Engineer: The target is the transcriptional regulator CtsR from Bacilli.

Target sequence: MKNMSDIIEQYLKQLLEQSGDAVEIKRSKIAEKFDCVPSQLNYVIKTRFTNEHGYEIESKRGGGGYIRITKIESNNQGAFIDHLSAMTGQHVSQQKAEHIIDALSHNDLISDREKRLLLATIHRDTLYVDVPYRDYIRANILQSVLTVVRYH

Starting minibinder: MSAIERVLEVFERLTPGMPPEERELLLEAMEAMLRSGMPPDDVIRYIANIAKVYLRIAAEERRRR

Predicted complex (target, then binder):
């Protein structure tokens, strides 16, 4: 049985396929279609259509009821990995690194076991160094992993 | 023997039976720690923590058969 968040996610993905990987929608129109509150739509966007999952979100006019969702070409593994590498940068927080590792697993680029092991490698309890060196080392770890994934 | 070779040797001894794909990803992480200036002794301590996670996962899988 699918929950409302899954139903909304599938609908938005179908719109993206029909529209050539970009769609502009009004939040109130989606809320009306699914008889849901706008905050549930915002939750779906925030959790299912992230940069880490291969999407770019624009809110027009300061979030004045419109959003644009653009699918970063998910069939191009190299471009997806390059996007994650750009998001990692030279310093990365544990929370952001966890999202990036999650996105790799969600896209079947690493196994669940690999995800769990990699999460341990970037965890603050494993890295015995002070901030900011911890975020720098974490970024270096993640960049090296992304390189391996990109070319395999 | 270089620092990286010692780290790799310890890692392999602590993770018997780890699939090659998983080992490759973890070795890349460990090499990045060394390149970032972490002393090898600190990387070896991190290896012990990773091995504990690996052994815990393996034990969980055996209990679930």
């Amino acid at each position: 049985m699918k929950n409302m968040s899954d139903i909304i996610e599938q609908y938005l993905k179908q719109l993206l396929e029909q529209s050539g990987d970009a769609v502009e929608i009004k939040r109130s129109k989606i809320a009306e279609k699914f008889d849901c509150v706008p905050s549930q739509l915002n939750y779906v966007i925030k959790t299912r259509f992230t940069n880490e999952h291969g999407y770019e979100i624009e809110s027009k006019r300061g979030g004045g009821g419109y959003i644009r969702i653009t699918k970063i070409e998910s069939n191009n593994q190299g471009a997806f990995i390059d996007h994650l590498s750009a998001m990692t940068g030279q310093h990365v927080s544990q929370q952001k690194a966890e999202h990036i590792i999650d996105a790799l697993s969600h896209n079947d680029l690493i196994s669940d076991r690999e995800k769990r092991l990699l999460l341990a490698t970037i965890h603050r309890d494993t890295l015995y160094v002070d901030v900011p060196y911890r975020d720098y080392i974490r970024a270096n770890i993640l960049q090296s992993v992304l390189t391996v994934v990109r070319y395999h | 023997m270089s620092a990286i070779e010692r780290v790799l040797e310890v890692f392999e001894r602590l993770t018997p039976g780890m699939p090659p794909e998983e080992r490759e990803l973890l070795l890349e992480a460990m090499e990045a720690m060394l390149r970032s200036g972490m002393p090898p002794d600190d990387v070896i301590r991190y290896i012990a923590n990773i091995a504990k996670v690996y052994l815990r996962i393996a034990a969980e899988e055996r209990r679930r058969r």

Analyst: Every structure and outcome here is computed, not measured.

Engineer: Binder loop residue Met18 only grazes target Leu117. What does p.Met18Trp do?

Analyst: It is predicted to improve binding greatly, giving our working design. Trp18 rests against target Leu117, and its broad ring probably buries that hydrophobic side chain better than methionine does.

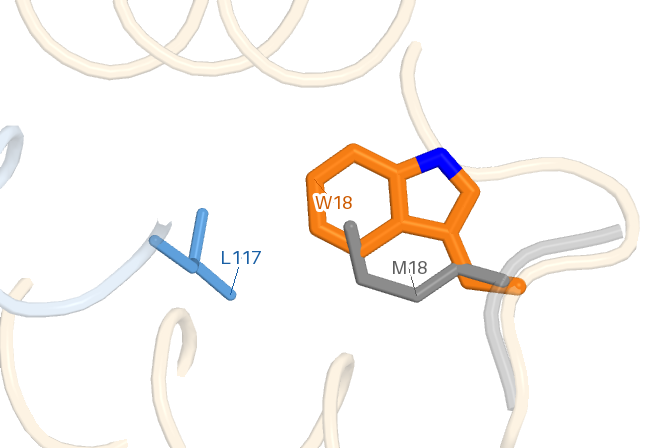
The p.Met18Trp site by target Leu117, with the old binder overlaid on the new pose, the old side chain gray, the new orange and target residues blue. Here and below, any dashes link polar atoms that lie close in one sampled model; the text counts only contacts that most of the models share.

Engineer: What about p.Pro19Arg/p.Asn49Arg? Binder Pro19, in the loop, skims target Arg113, and Asn49, in helix 3, skims target Thr126.

Analyst: Predicted affinity rises sharply, and both join the working design. Arg49 hydrogen-bonds to the target's Thr126 backbone and lies against Thr126 and Tyr128, plausibly thanks to its longer reach. Arg19 contacts target Arg113 despite their like charges. Neither mutation can be credited alone.

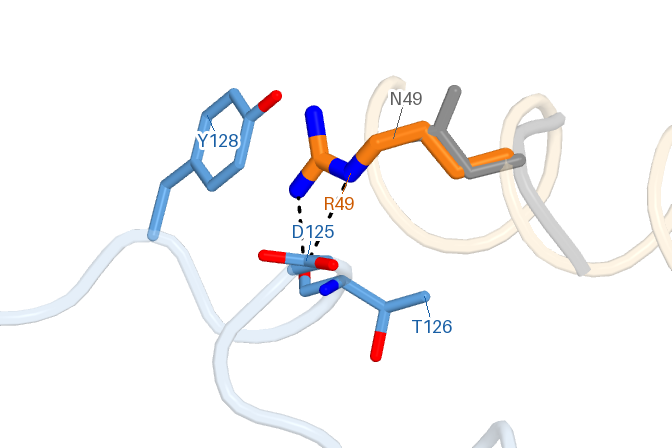
The p.Asn49Arg site with target Asp125, Thr126 and Tyr128.

Engineer: And p.Met33Ile/p.Glu61Tyr? In helix 2, binder Met33 touches target Leu127 and Ile141, while Glu61 in helix 3 forms a salt bridge with target Arg113.

Analyst: This variant comes out far behind in the prediction. Ile33 keeps only target Ile141. Tyr61 still touches target Arg113 and hydrogen-bonds to target Asp112, but the salt bridge is gone. Lost reach or lost charge could be responsible.

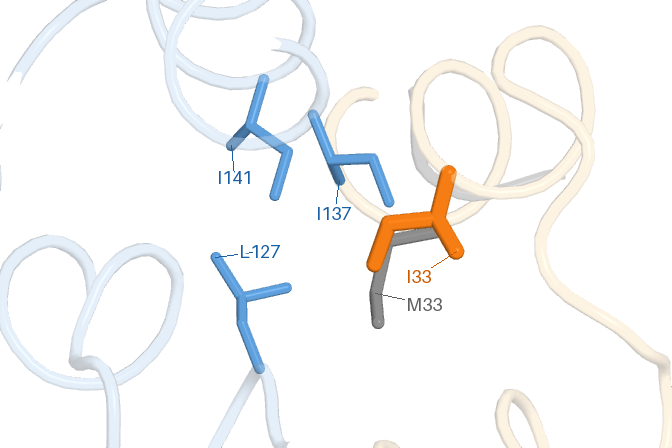
The p.Met33Ile site with target Leu127, Ile137 and Ile141, the old binder overlaid on the new pose.

Engineer: Take p.Ala32Gly/p.Tyr46Trp/p.Arg49Lys. Binder Ala32 meets target Asn140 and Ile141. Binder Tyr46 bonds to the target's Thr121 backbone and touches Thr121, Thr126 and Leu127, while Arg49 holds target Thr126 and Tyr128.

Analyst: That is predicted to be neutral, so the working design stands. Gly32 makes little contact, Trp46 retains the Thr121 bond, and Lys49 bonds to the target's Asp125 backbone instead. Similar chemistry at 46 and 49 seems to compensate for the contacts shed.

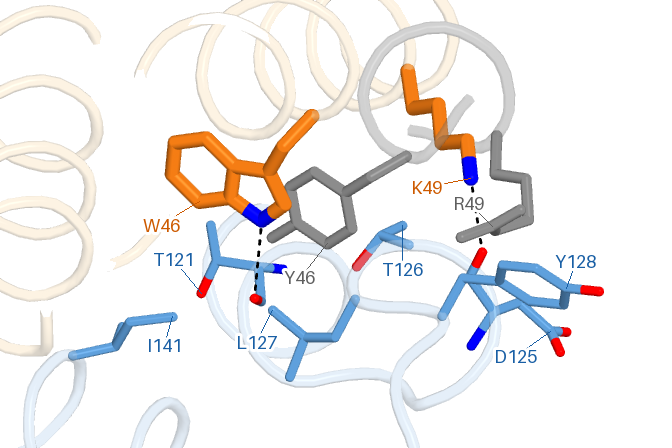
The p.Tyr46Trp/p.Arg49Lys sites with target Thr121, Asp125, Thr126, Leu127, Tyr128 and Ile141.

Engineer: How does p.Glu22Val/p.Glu28Tyr/p.Ile50Val fare? Binder Glu22 pairs with target Arg113 and touches Leu117, Glu28 touches target Val148, and Ile50 covers target Ala120, Thr121 and Thr126.

Analyst: It is computed to be strongly unfavorable, with no reliable placement of the binder, so new contacts cannot be read. Removing a salt bridge or shortening the hydrophobic side chain at 50 might contribute.

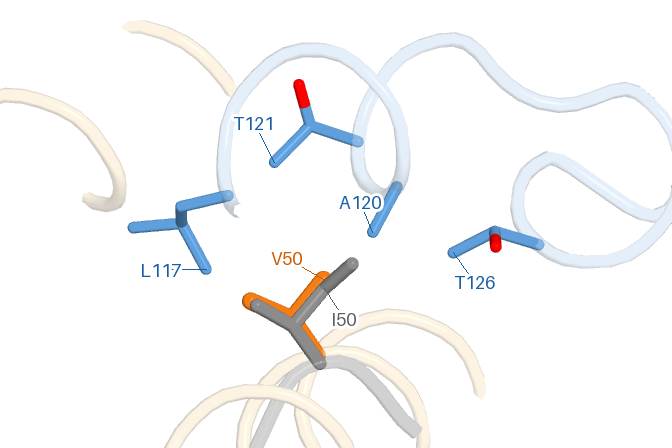
The p.Ile50Val site with target Leu117, Ala120, Thr121 and Thr126.

Engineer: In helix 2, binder Glu24 touches target Val148, and Ala29 sits against target Thr121 and Ile141. What happens with p.Glu24Trp/p.Ala29Asn?

Analyst: Predicted affinity falls steeply. Trp24 finds no lasting partner, Asn29 keeps only target Ile141, and binder Met33 loses target Leu127. A larger, polar amide may fit poorly where alanine sat, though Trp24 could also be the cause.

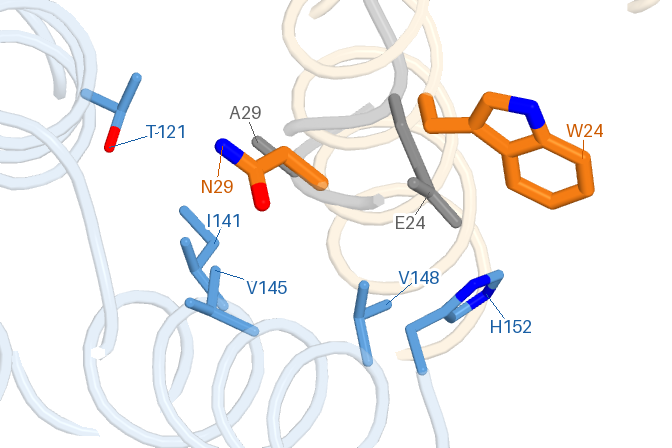
The p.Glu24Trp/p.Ala29Asn sites with target Thr121, Ile141, Val145, Val148 and His152.

Engineer: Consider p.Ala32Leu/p.Ser36His. Binder Ala32 lies against target Asn140 and Ile141, and Ser36 makes hydrogen bonds with target Tyr133 and Asn140.

Analyst: The pair is predicted to be highly deleterious, and the binder's position becomes uncertain. Leucine may crowd the close approach at 32, but its effect cannot be separated from histidine's.

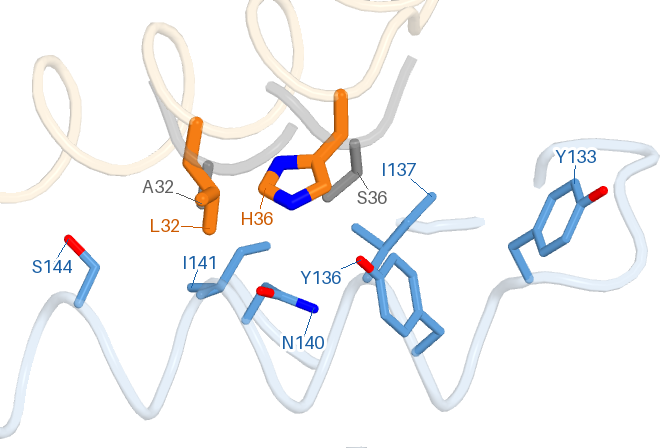
The p.Ala32Leu/p.Ser36His sites with target Tyr133, Tyr136, Ile137, Asn140, Ile141 and Ser144.

Engineer: What of p.Glu28Leu/p.Ser36Phe/p.Met38Gln? Binder Glu28 touches target Val148, Ser36 has those hydrogen bonds, and loop residue Met38 touches target Val129.

Analyst: This comes out ahead in the prediction, and all three enter the working design. Leu28 meets target Ser144 and Val145, Phe36 lies against target Tyr136, Ile137 and Asn140, and Gln38 touches target Val129 and Ile137. Covering these largely nonpolar patches probably outweighs serine's lost bonds, though no single mutation is isolated.

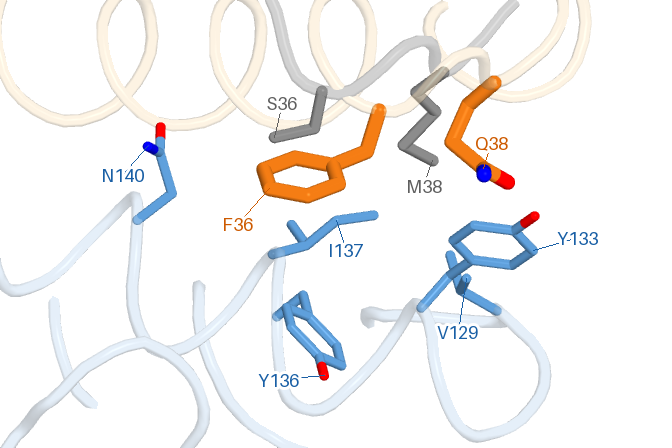
The p.Ser36Phe/p.Met38Gln sites with target Val129, Tyr133, Tyr136, Ile137 and Asn140.

Engineer: And p.Leu28Phe/p.Tyr46Ser/p.Glu61Trp? Binder Leu28 contacts target Ser144 and Val145, Tyr46 spans target Thr121, Thr126 and Leu127, and Glu61 pairs with target Arg113.

Analyst: The variant is predicted to impair binding severely. Phe28 adds target Val148, but Trp61 cannot form the salt bridge. Ser46 bonds to the target backbone at Thr126 and Tyr128 without replacing the ring's packing. Either loss could explain it.

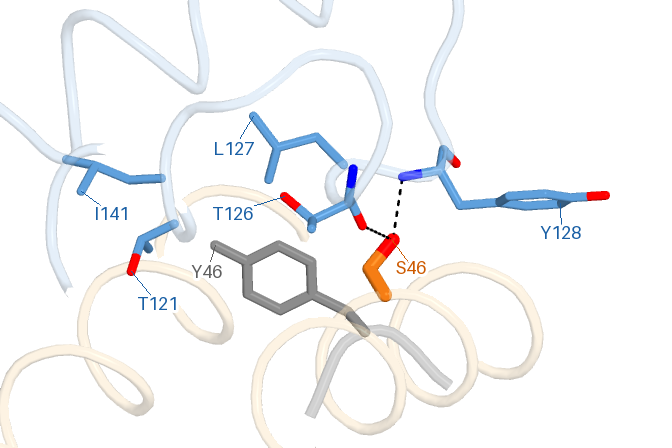
The p.Tyr46Ser site with target Thr121, Thr126, Leu127, Tyr128 and Ile141.

Engineer: How about p.Glu24Leu/p.Ala58Gln/p.Glu60Asp? Binder Glu24 touches target Val148. In helix 3, Ala58 brushes target Arg113 and Glu60 forms a salt bridge with target Arg116.

Analyst: Predicted affinity hardly moves, and none is kept. Each replacement has the same partner as before, and Asp60 preserves the salt bridge, which likely explains the tolerance.

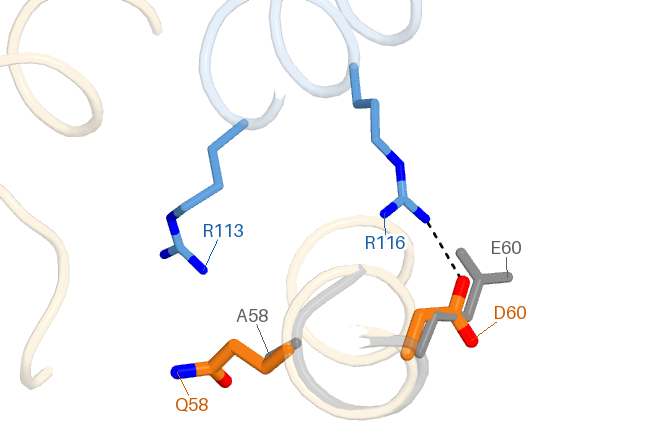
The p.Ala58Gln/p.Glu60Asp sites with target Arg113 and Arg116.

Engineer: What does p.Glu21Ser/p.Tyr46Ser give? Binder Glu21 touches target Glu114, and Tyr46 rests on target Thr121, Thr126 and Leu127.

Analyst: A large drop in predicted affinity. Ser21 has no stable contact, and Ser46 again offers backbone bonds without packing. Both variants carrying Ser46 also lose binder Trp18's contact with target Leu117. That suggests the ring at 46 helps seat the binder, although Ser46 never appears alone.

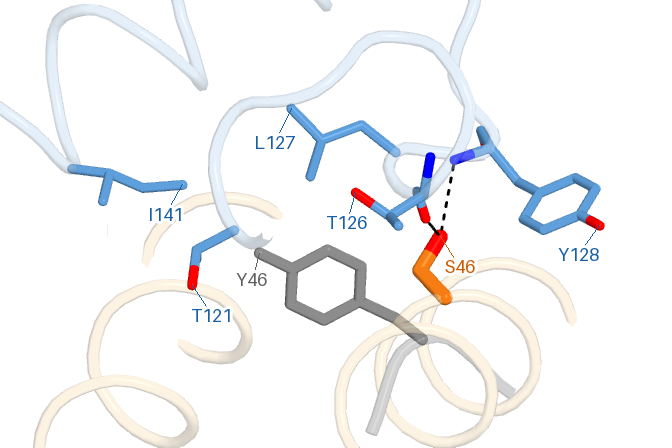
The p.Tyr46Ser site with target Thr121, Thr126, Leu127, Tyr128 and Ile141.

Engineer: Binder Ala32 now touches target Asn140, and Glu60 pairs with target Arg116. What about p.Ala32Ser/p.Glu60Asp?

Analyst: It comes out level in the prediction, leaving the working design unchanged. Ser32 adds a hydrogen bond to target Asn140, and Asp60 keeps the salt bridge. Serine seems small enough to fit, but its bond may merely replace one to water.

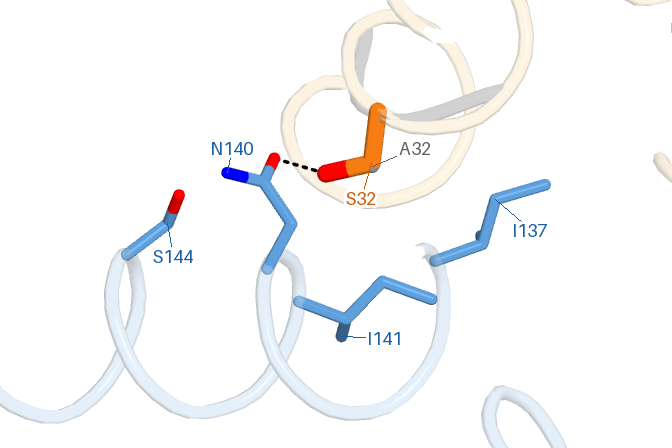
The p.Ala32Ser site with target Ile137, Asn140, Ile141 and Ser144.

Engineer: And p.Ser2Thr/p.Arg35Lys/p.Glu61Asp? Binder Ser2 has no regular target partner, Arg35 hydrogen-bonds to target Asn140, and Glu61 pairs with target Arg113.

Analyst: These are predicted to be neutral together and are set aside. Thr2 stays uninvolved, Lys35 loses the hydrogen bond, and Asp61 pairs with both target Arg113 and Arg116. That gain may offset the loss, or both may matter little.

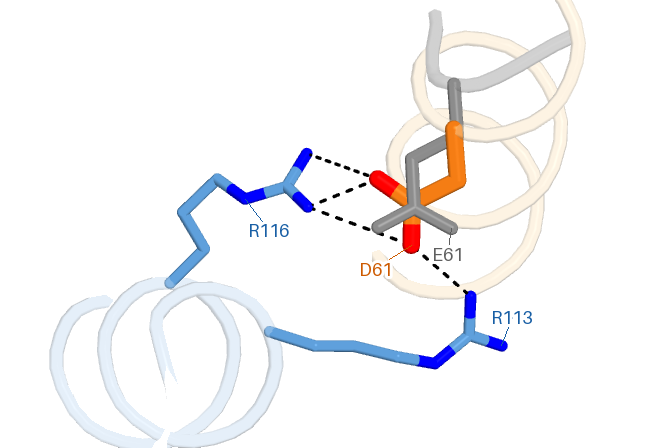
The p.Glu61Asp site with target Arg113 and Arg116.

Engineer: Take p.Pro16Ala/p.Tyr54His/p.Glu60Asp. Binder loop residue Pro16 makes no lasting contact, Tyr54 hydrogen-bonds to target Arg113, and Glu60 pairs with target Arg116.

Analyst: Computed binding is about the same, so the working design stays. Ala16 remains free and both polar links survive. His54 also reaches target Leu117 while binder Trp18 loses it, perhaps an even trade.

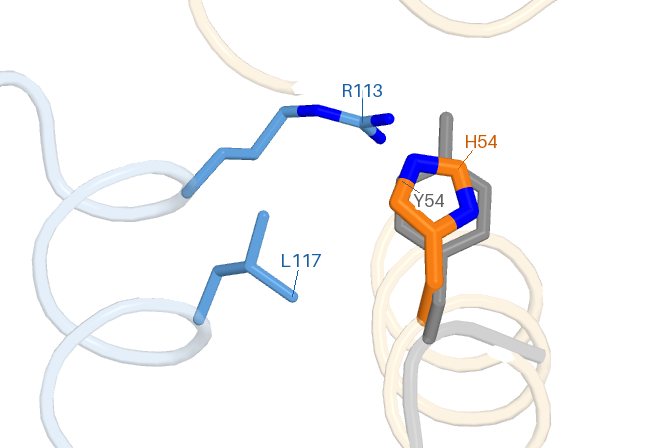
The p.Tyr54His site with target Arg113 and Leu117.

Engineer: What happens with p.Leu28Val/p.Met33Trp/p.Arg35Tyr? Binder Leu28 touches target Ser144 and Val145, Met33 touches target Leu127, and Arg35 bonds to target Asn140.

Analyst: That is computed to be very unfavorable, with no trustworthy binding arrangement. Tryptophan may be too bulky for methionine's space, but there are no dependable contacts to identify the cause.

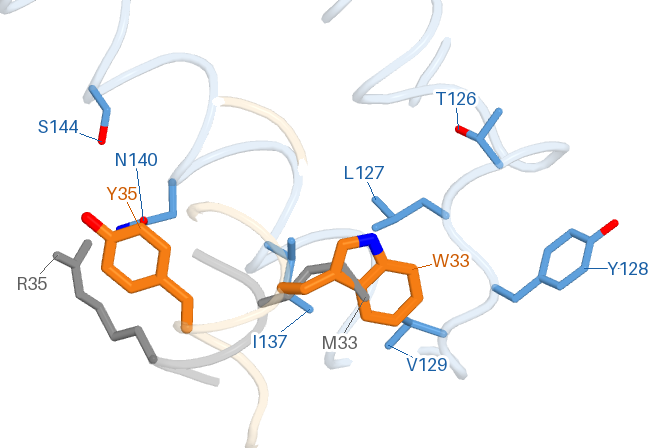
The p.Met33Trp/p.Arg35Tyr sites overlaid on the earlier design's pose, with target Thr126, Leu127, Tyr128, Val129, Ile137, Asn140 and Ser144.

Engineer: Binder Leu25, in helix 2, lies against target Leu117 and Leu118. What does p.Leu25Ile do?

Analyst: It is predicted to be neutral and is not adopted. Ile25 keeps both leucines and adds target Glu114, so either branched hydrophobic side chain appears to suit this patch.

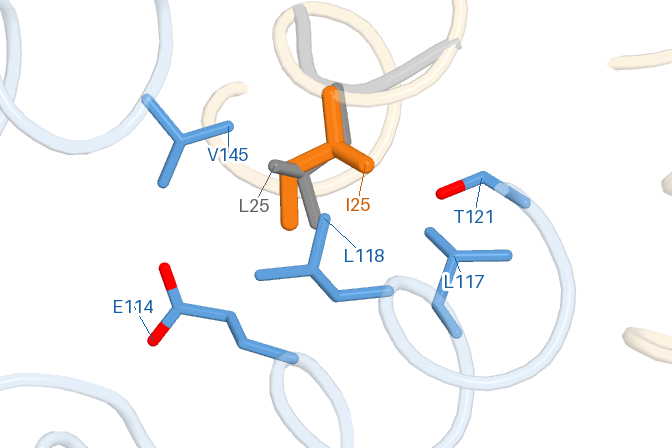
The p.Leu25Ile site with target Glu114, Leu117, Leu118, Thr121 and Val145.

Engineer: Which design is best overall?

Analyst: The working design, carrying p.Met18Trp/p.Pro19Arg/p.Glu28Leu/p.Ser36Phe/p.Met38Gln/p.Asn49Arg. It comes out far ahead of the start in the prediction, with a confidently modelled interface.

Final sequence: MSAIERVLEVFERLTPGWRPEERELLLLAMEAMLRFGQPPDDVIRYIARIAKVYLRIAAEERRRR

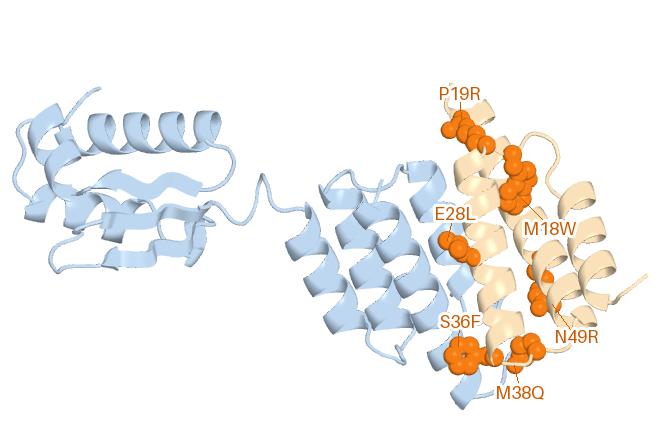
The whole final complex, with the target pale blue, the binder pale orange and side chains that differ from the start as orange spheres.

Engineer: So what does this target want from a binder?

Analyst: The predictions favor hydrophobic cover on its helices. Binder Trp18 against target Leu117 has the clearest support, with leucine or isoleucine at 25 alongside. Leu28 near target Val145 and Phe36 near target Tyr136 and Ile137 are favored as a group with Gln38. Along the target's Thr126 to Tyr128 loop, the predictions favor an aromatic ring at binder position 46 and a long hydrogen-bond donor at 49, with Met33 and Ile50 retained. Facing target Arg113 and Arg116, they favor acids at binder positions 22, 60 and 61, with aspartate tolerated at the latter two.

Binder positions 29 and 32 seem best kept small. Avoid serine at 46, aromatics in place of the acid at 61, and isoleucine or tryptophan at 33, though each of these cautions rests on variants with several mutations.